Nanobody substitutions against acyl carrier protein

Target, bacterial acyl carrier protein: MASTESKVRDLVNQHLSLDREPDFDVGLGESDVSSVDAVAFVKKVGEAFGVEIPAEQVAQFQNLRDLVNYLDSQAA

Starting nanobody, numbered sequentially like the target: QVQLQESGGGLVQAGGSLRLSCTYSGQTSGIFLIGWFRQAPGKERETVATILRMFGIIQYADAVKGRFTISRDNAKDTVYLEMNSLKPEDTAVYYCASVDVDSFFGGDFNWGQGTQVTVSS

Co-folded model of the target and the binder:
């Protein structure tokens, strides 16, 4: 079974146009990803995992690790 | 509400450097995006550089890429704009602004008063 990080990495590759593999433990930094695209990406992740991610929680994700940890906390 | 105060503007020769600072206070835990905007005489206000809290995404206007660097020090509640290789066309009033997640899609930014940057040839 693919890990949460592996699934999220696949979604990054599908929905964000990053020019390099992201380090999940730091912020993305300078990128061509718009703020609107980033928010849409998190919505797509929620749909893929069957999880509604509250807007207040989305505002707290400083890196992709935070997203992975949140999704793990919601897993059965 | 978030209150913003800019500092660091001034007169500088072309090719020179300036560092702008913006301190923010109030309900700062809700800040979703913060950044720098500028308005030159006779022009509309434009985005210079922004930090989105979500994933730490940083974006720059094409005109400043490679010359300006935005950074944020959360311990000091301060965002910086380090401006290098300044050109006369960078002359503008520079504004610090933020938006909370609840206001992001409505476009209700919190604006500072602005700081003048003048680049002489």
């Amino acid at each position: 079974m693919a890990s949460t990080e592996s699934k999220v990495r696949d979604l990054v590759n599908q929905h964000l146009s990053l020019d390099r593999e992201p380090d999940f433990d730091v912020g993305l930094g300078e990128s061509d990803v718009s703020s609107v695209d980033a928010v849409a990406f998190v919505k797509k992740v929620g749909e893929a995992f069957g999880v509604e991610i509250p807007a207040e929680q989305v505002a707290q994700f400083q890196n992709l690790r935070d997203l992975v940890n949140y999704l793990d906390s919601q897993a059965a | 509400q978030v209150q913003l105060q800019e500092s660091g503007g001034g007169l500088v020769q072309a090719g020179g450097s300036l560092r702008l600072s913006c301190t923010y206070s109030g309900q700062t835990s809700g800040i979703f995006l913060i950044g720098w905007f500028r308005q030159a005489p006779g022009k509309e206000r434009e985005t210079v550089a922004t930090i989105l809290r979500m994933f730490g995404i940083i974006q720059y206007a094409d005109a400043v890429k490679g010359r300006f660097t935005i950074s944020r020090d959360n311990a000091k509640d301060t965002v910086y704009l380090e401006m290098n290789s300044l050109k006369p066309e960078d002359t503008a009033v520079y504004y610090c602004a933020s938006v909370d997640v609840d206001s992001f899609f409505g476009g209700d930014f919190n604006w500072g008063q602005g700081t003048q940057v003048t680049v002489s040839s």

All structures and binding outcomes here are computed predictions, with no experimental measurements behind them.

1. The first round made S29L+F55V in the nanobody. Ser29 had no steady contact, while Phe55 in CDR2 lay among target Leu28, Phe41, Val42, Phe61, Asn63, Leu64 and Leu67, with backbone hydrogen bonds to Leu28 and Phe61. Predicted affinity fell, and the starting design remained the template. The complex could not be modelled reliably. Valine may be too short for this largely hydrophobic pocket, although S29L could have contributed.

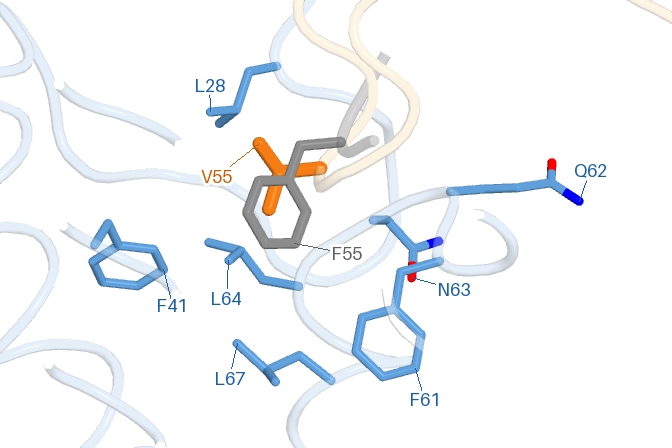
F55V near target Leu28, Phe61 and Leu64, with the old side chain gray, the new one orange and target residues blue. In every panel, a dashed line is a polar contact in that particular model; a bond that most other predictions lack is treated as absent in the text.

2. F55Y+I58V changed the same phenylalanine along with Ile58, which touched target Gly29 and Glu30 and made backbone hydrogen bonds to Gly29 and Ser31. The pair was predicted to impair binding. No dependable pose emerged. Burying tyrosine's hydroxyl among nonpolar side chains could be costly, but neither substitution was tested alone.

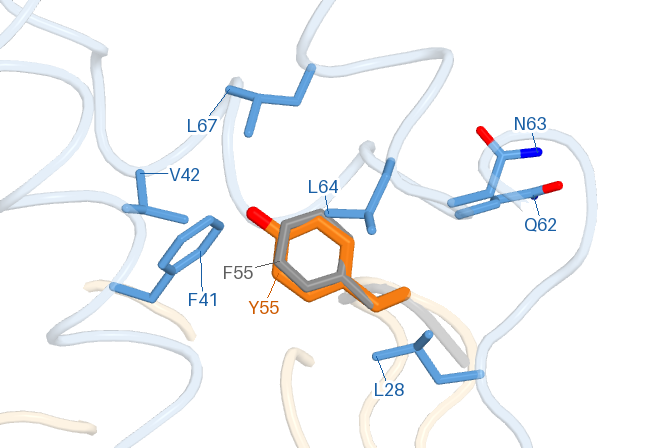
F55Y among target Leu28, Phe41, Val42 and Leu67.

3. L52S+M54Y+F55Q altered Leu52, which rested against target Ser35; Met54, which touched target Ala38, Val39, Val42 and Val58; and Phe55 in its pocket. Predicted affinity was lower. The binder's placement became uncertain, perhaps because polar groups had entered a hydrophobic contact area.

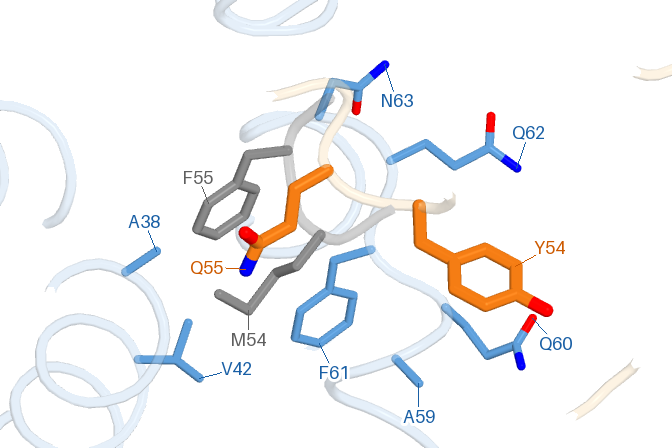
F55Q and M54Y overlaid on the template's pose, near target Ala38, Val42 and Phe61.

4. M54T alone replaced the methionine lying against target Ala38, Val39, Val42 and Val58. Predicted affinity rose sharply, and this variant became the template. Thr54 traded those contacts for a hydrogen bond to the backbone of target Val58. In CDR3, Val101 gained contact with target Ala55, and Phe104 with target Val36. A short side chain with a satisfied hydroxyl probably let the binder seat better.

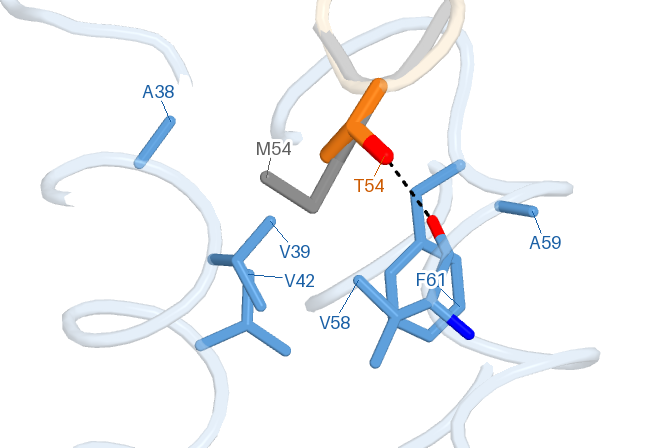
M54T beside target Ala38, Val39, Val42 and Val58.

5. Next came L33M+Q59D+V101T. Leu33 grazed target Ser35, Gln59 touched target Ser34 and hydrogen-bonded to the backbone of Val33 and Ser35, and Val101 met target Ala55 and Ala59. The combination was predicted to be harmful. Asp59 lost the hydrogen bonds, possibly for lack of reach. Thr101 shifted toward target Ala55 and Glu56, and Phe104 lost its contacts, which gains elsewhere apparently did not offset.

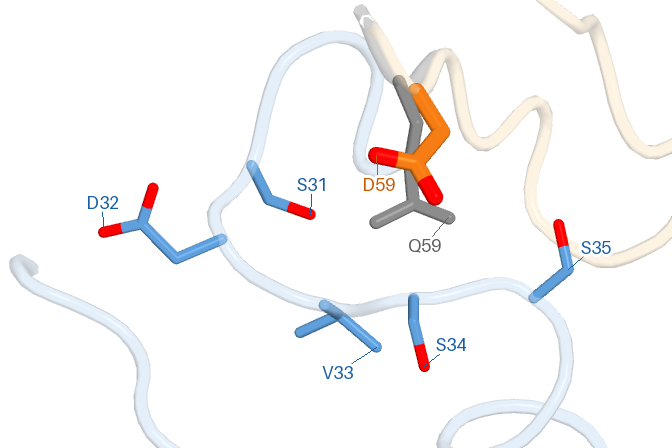
Q59D near target Val33, Ser34 and Ser35.

6. R53K+Q59L+F104V changed Arg53, hydrogen-bonded to target Gln60 and the Ala59 backbone; Gln59, bonded to the backbone around target Ser34; and Phe104, resting on target Ser35 and Val36. These substitutions were predicted to destabilize the complex. Lys53 and Val104 only skimmed the target, and Leu59 touched target Asp32 instead. The lost hydrogen bonds and aromatic contact may both have mattered.

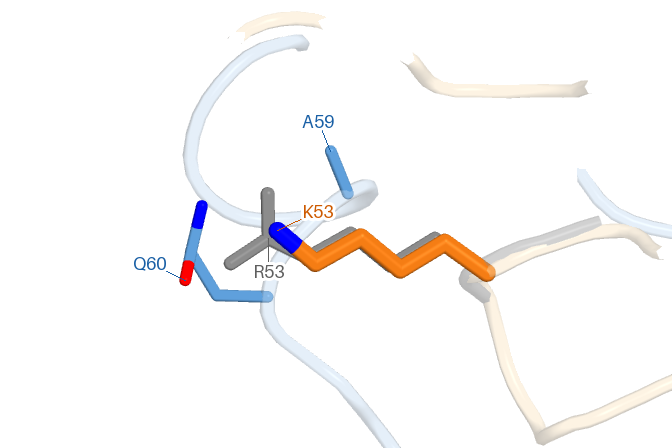
R53K beside target Ala59 and Gln60.

7. I57R replaced the CDR2 isoleucine that lay against target Leu28. Predicted affinity was much lower. The model gave no trustworthy arrangement of the two chains. As the only substitution, it suggested that a long, charged side chain suits this nonpolar spot poorly, even on an acidic target.

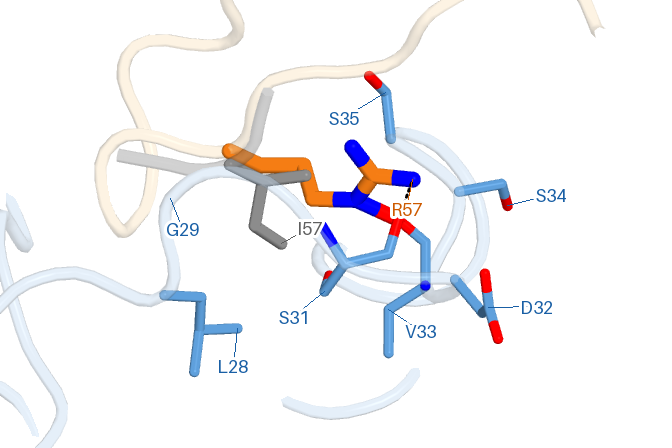
I57R near target Leu28, Asp32 and Val33.

8. F32L+I57Y paired another change at Ile57, next to target Leu28, with one at Phe32 in CDR1, which touched target Val39 and Ala59. The pair was predicted to impair binding severely. Leu32 kept both contacts, and Tyr57 hydrogen-bonded to the backbone of target Ser31 and Val33. However, binder Gly56 lost its backbone bond to target Gly29. The bulky ring may have pried the loops apart, so new hydrogen bonds were no guarantee of a gain.

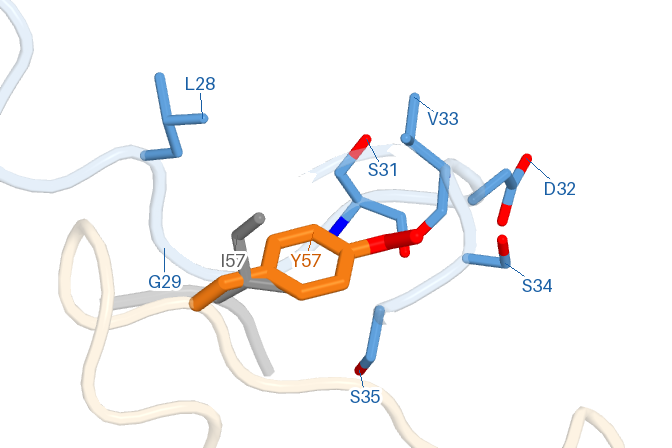
I57Y near target Gly29, Ser31, Val33 and Ser35.

9. In L33S+F55T+Q59R, the outgoing residues were Leu33 at the edge of target Ser35, Phe55 in its pocket, and Gln59, bonded to target Val33 and Ser35. Predicted affinity fell steeply. With no reliable pose, the cause stayed unclear, although small, polar threonine seemed a poor substitute for the ring.

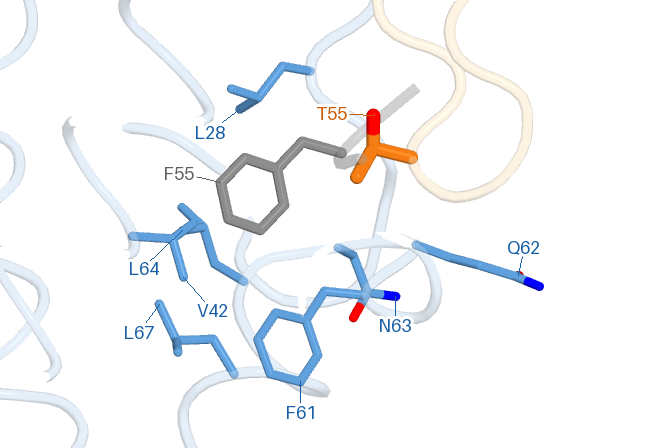
F55T overlaid on the template's pose, among target Leu28, Val42, Phe61 and Leu64.

10. L33P+I58L changed Leu33, in light contact with target Ser35, and Ile58, backbone-bonded to target Gly29 and Ser31. Together they were predicted to be harmful. Leu58 preserved those bonds and Pro33 pressed against target Ser35, but Phe32 lost its contacts and Arg53 its bond to target Gln60. Proline may have reshaped CDR1.

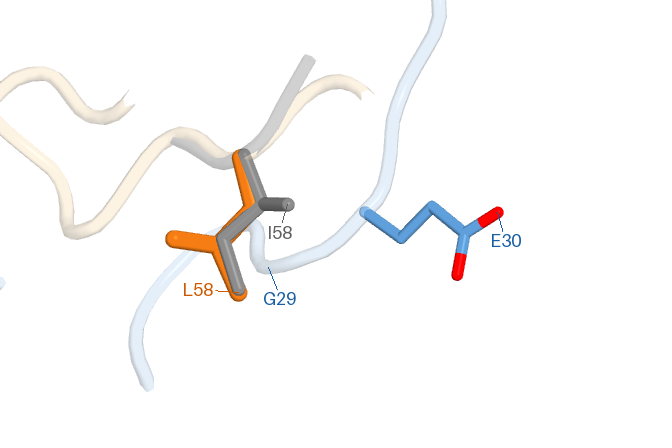
I58L beside target Gly29 and Glu30.

11. G56Q+Q59E changed Gly56, backbone-bonded to target Gly29, and Gln59, which touched target Ser34 and bonded to the Val33 and Ser35 backbone. The pair was predicted to improve binding and was carried into the template. Gln56 kept the backbone bond and added a hydrogen bond to target Gln62. Glu59 bonded to both the backbone and side chain of target Ser35. That serine begins a helix, where exposed backbone NH groups favor a carboxylate able to reach them, but either substitution could explain the gain.

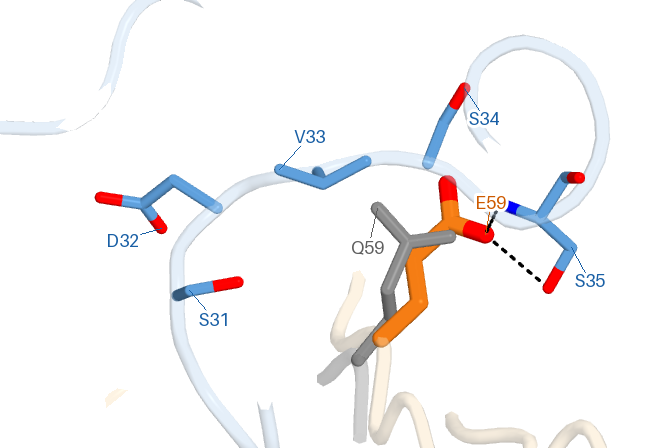
Q59E near target Val33, Ser34 and Ser35.

12. L33Q+I57V+G106D followed. Leu33 brushed target Ser35, Ile57 now touched target Leu28, Val33 and Ala38, and Gly106 had no steady partner. Predicted affinity was higher, so all three entered the template. Gln33 hydrogen-bonded to target Ser35, Val57 retained only target Leu28, and Phe55 regained contact with target Leu67, while Asp106 made no lasting contact. The new bond or a better-seated CDR2 may have helped.

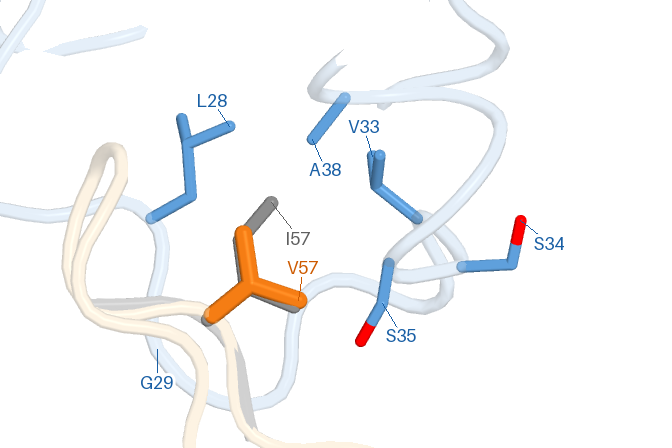
I57V near target Leu28, Val33 and Ala38.

13. T54W+V57S+V101I replaced Thr54, bonded to the target Val58 backbone; Val57, against target Leu28; and Val101, against target Ala55 and Ala59. The set was predicted to destabilize the complex greatly. No credible binding mode was found. Tryptophan may have overfilled the space that suited threonine, while serine offered little nonpolar surface.

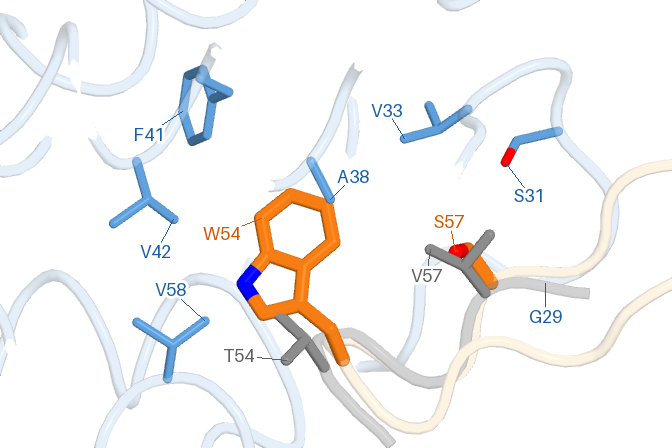
T54W and V57S near target Val33, Ala38, Val42 and Val58.

14. F32L+R53H changed Phe32, touching target Val39 and Ala59, and Arg53, bonded to target Ala59 and Gln60. Predicted affinity fell. Leu32 kept only target Ala59, and His53 made no hydrogen bonds. In the framework, Tyr60 lost a hydrogen bond to target Glu30, and Lys65 a salt bridge to target Asp32. Like lysine earlier, histidine probably could not match arginine's reach and bonding geometry.

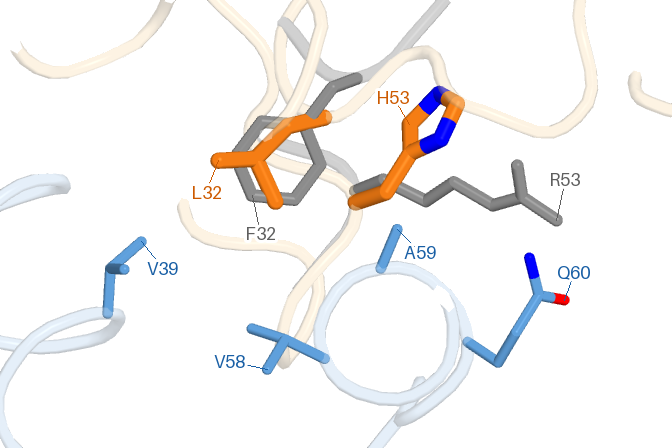
R53H and F32L near target Val39, Ala59 and Gln60.

15. I58L+D102E altered Ile58, which touched target Gly29 and Glu30, and Asp102, which had no stable contact. The pair was predicted to be harmless but brought no gain, and the template stood. Leu58 reproduced the contacts and the backbone bond to target Gly29, while Glu102 stayed unengaged. Tyr60 lost its bond to target Glu30, apparently at little cost.

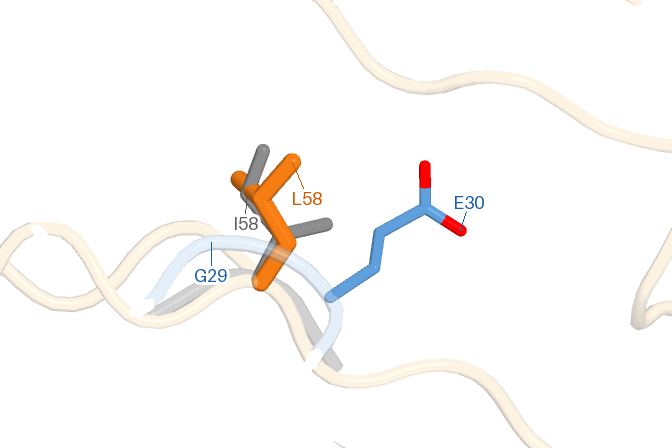
I58L next to target Gly29 and Glu30.

16. F55R+V57F+E59Q replaced the pocket-filling Phe55, Val57 beside target Leu28, and Glu59, bonded to target Ser35. Predicted affinity was far lower. The binder could not be placed with any certainty. A charge in the pocket and a ring at position 57 were both plausible causes, whereas Gln59 had been tolerated in earlier templates.

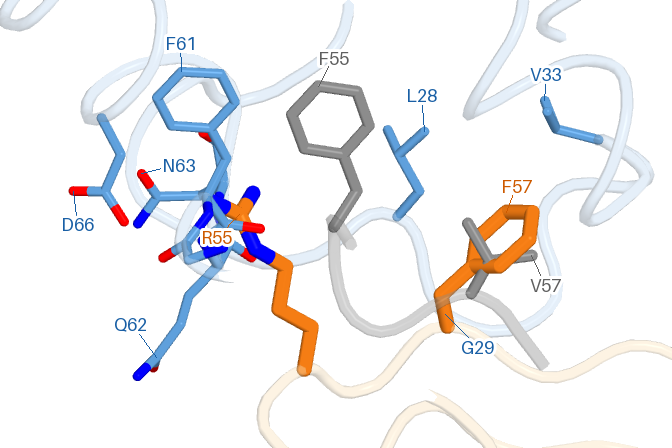
F55R and V57F overlaid on the template's pose, near target Leu28, Val33 and Phe61.

17. I58L was tested alone, replacing the isoleucine against target Gly29 and Glu30. Predicted affinity was essentially unchanged, and the substitution was not kept. Leucine made the same contacts, probably because the hydrogen bond here uses the backbone. In hindsight, this pointed to L33P in round 10, though that template differed.

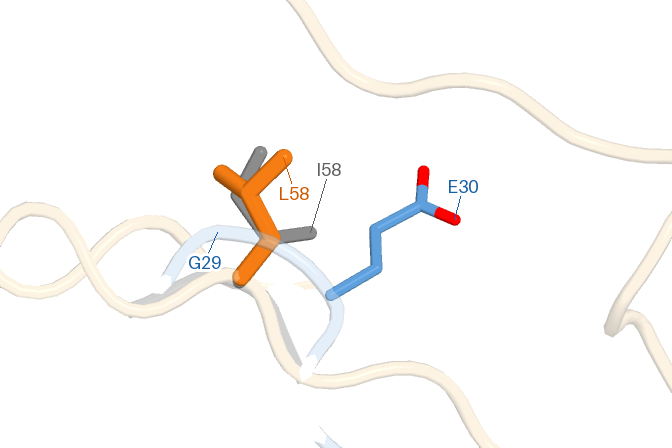
I58L alongside target Gly29 and Glu30.

18. F105H changed the CDR3 phenylalanine resting on target Val39. It was predicted to be neutral, leaving the template as it was. His105 made only glancing contact with that valine, which suggested that the original contact contributed little.

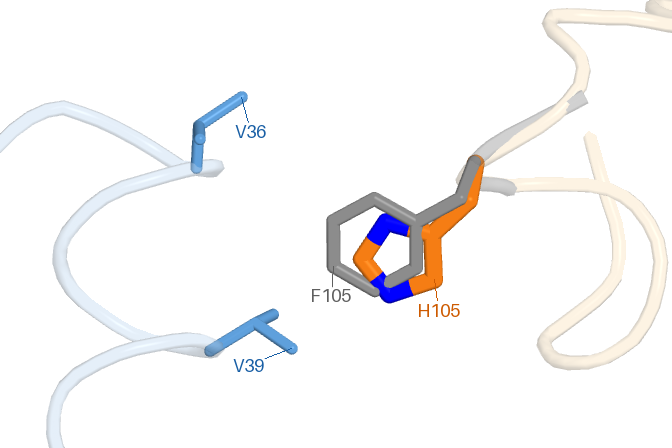
F105H near target Val36 and Val39.

19. D102E+S103E changed two CDR3 residues with no steady target contacts. Predicted affinity stayed about level, and neither was adopted. Glu103 found no partner, and Glu102 came near the like-charged target Glu56, where exposure to solvent may have softened any repulsion.

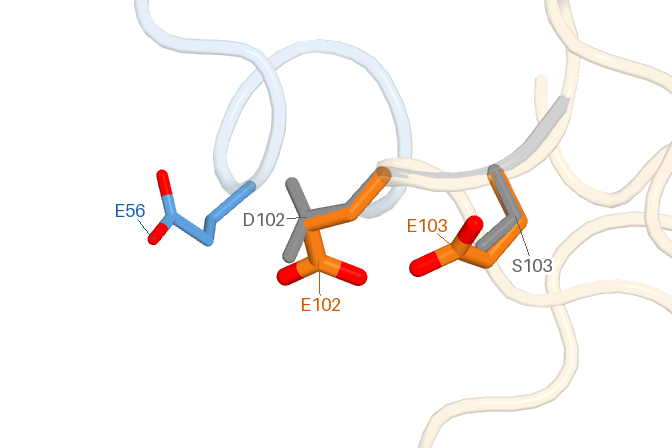
D102E and S103E near target Glu56.

The best design was the template from round 12, carrying L33Q+M54T+G56Q+I57V+Q59E+G106D. Its predicted affinity was much higher than the starting nanobody's, and its interface was modelled with confidence.

Final nanobody: QVQLQESGGGLVQAGGSLRLSCTYSGQTSGIFQIGWFRQAPGKERETVATILRTFQVIEYADAVKGRFTISRDNAKDTVYLEMNSLKPEDTAVYYCASVDVDSFFDGDFNWGQGTQVTVSS

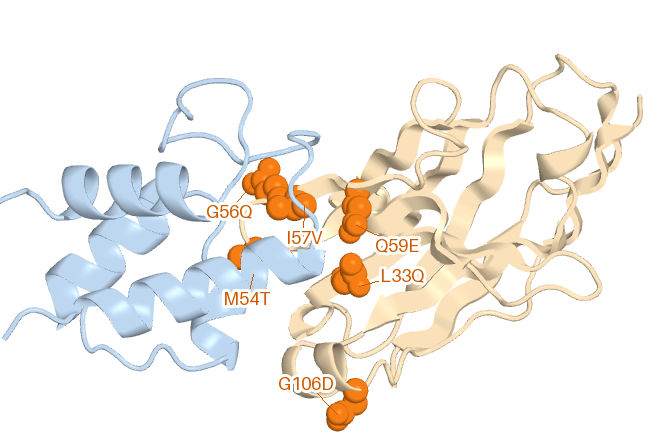
The final complex, with the target pale blue, the binder pale orange and side chains that differ from the start as orange spheres.

The predictions favor an interface carried by CDR2. Binder Phe55 fills the pocket around target Leu28, Val42, Phe61, Leu64 and Leu67. Every variant replacing it fared worse, although each included other substitutions. Beside it, position 54 favors a small hydrogen-bonding side chain, and threonine gave the only large gain traceable to one substitution. Position 57 favors a compact aliphatic residue, valine or isoleucine. Binder positions 56 and 58 hold target Gly29 through their backbones, and 58 accepts leucine or isoleucine.

Around this core, the predictions favor long polar side chains: binder Arg53 toward target Ala59 and Gln60, and Gln33 and Glu59 toward target Ser35. The last two arrived with other substitutions, so their individual worth is uncertain. Binder Phe32, Val101 and Phe104 supply nonpolar contacts with the target's helices and seem worth retaining, while positions 102, 103 and 105 tolerated the changes tried. The predictions argue against smaller or more polar residues at 55, large rings at 54, bulk or charge at 57, shorter side chains at 53 and 59, and probably proline at 33.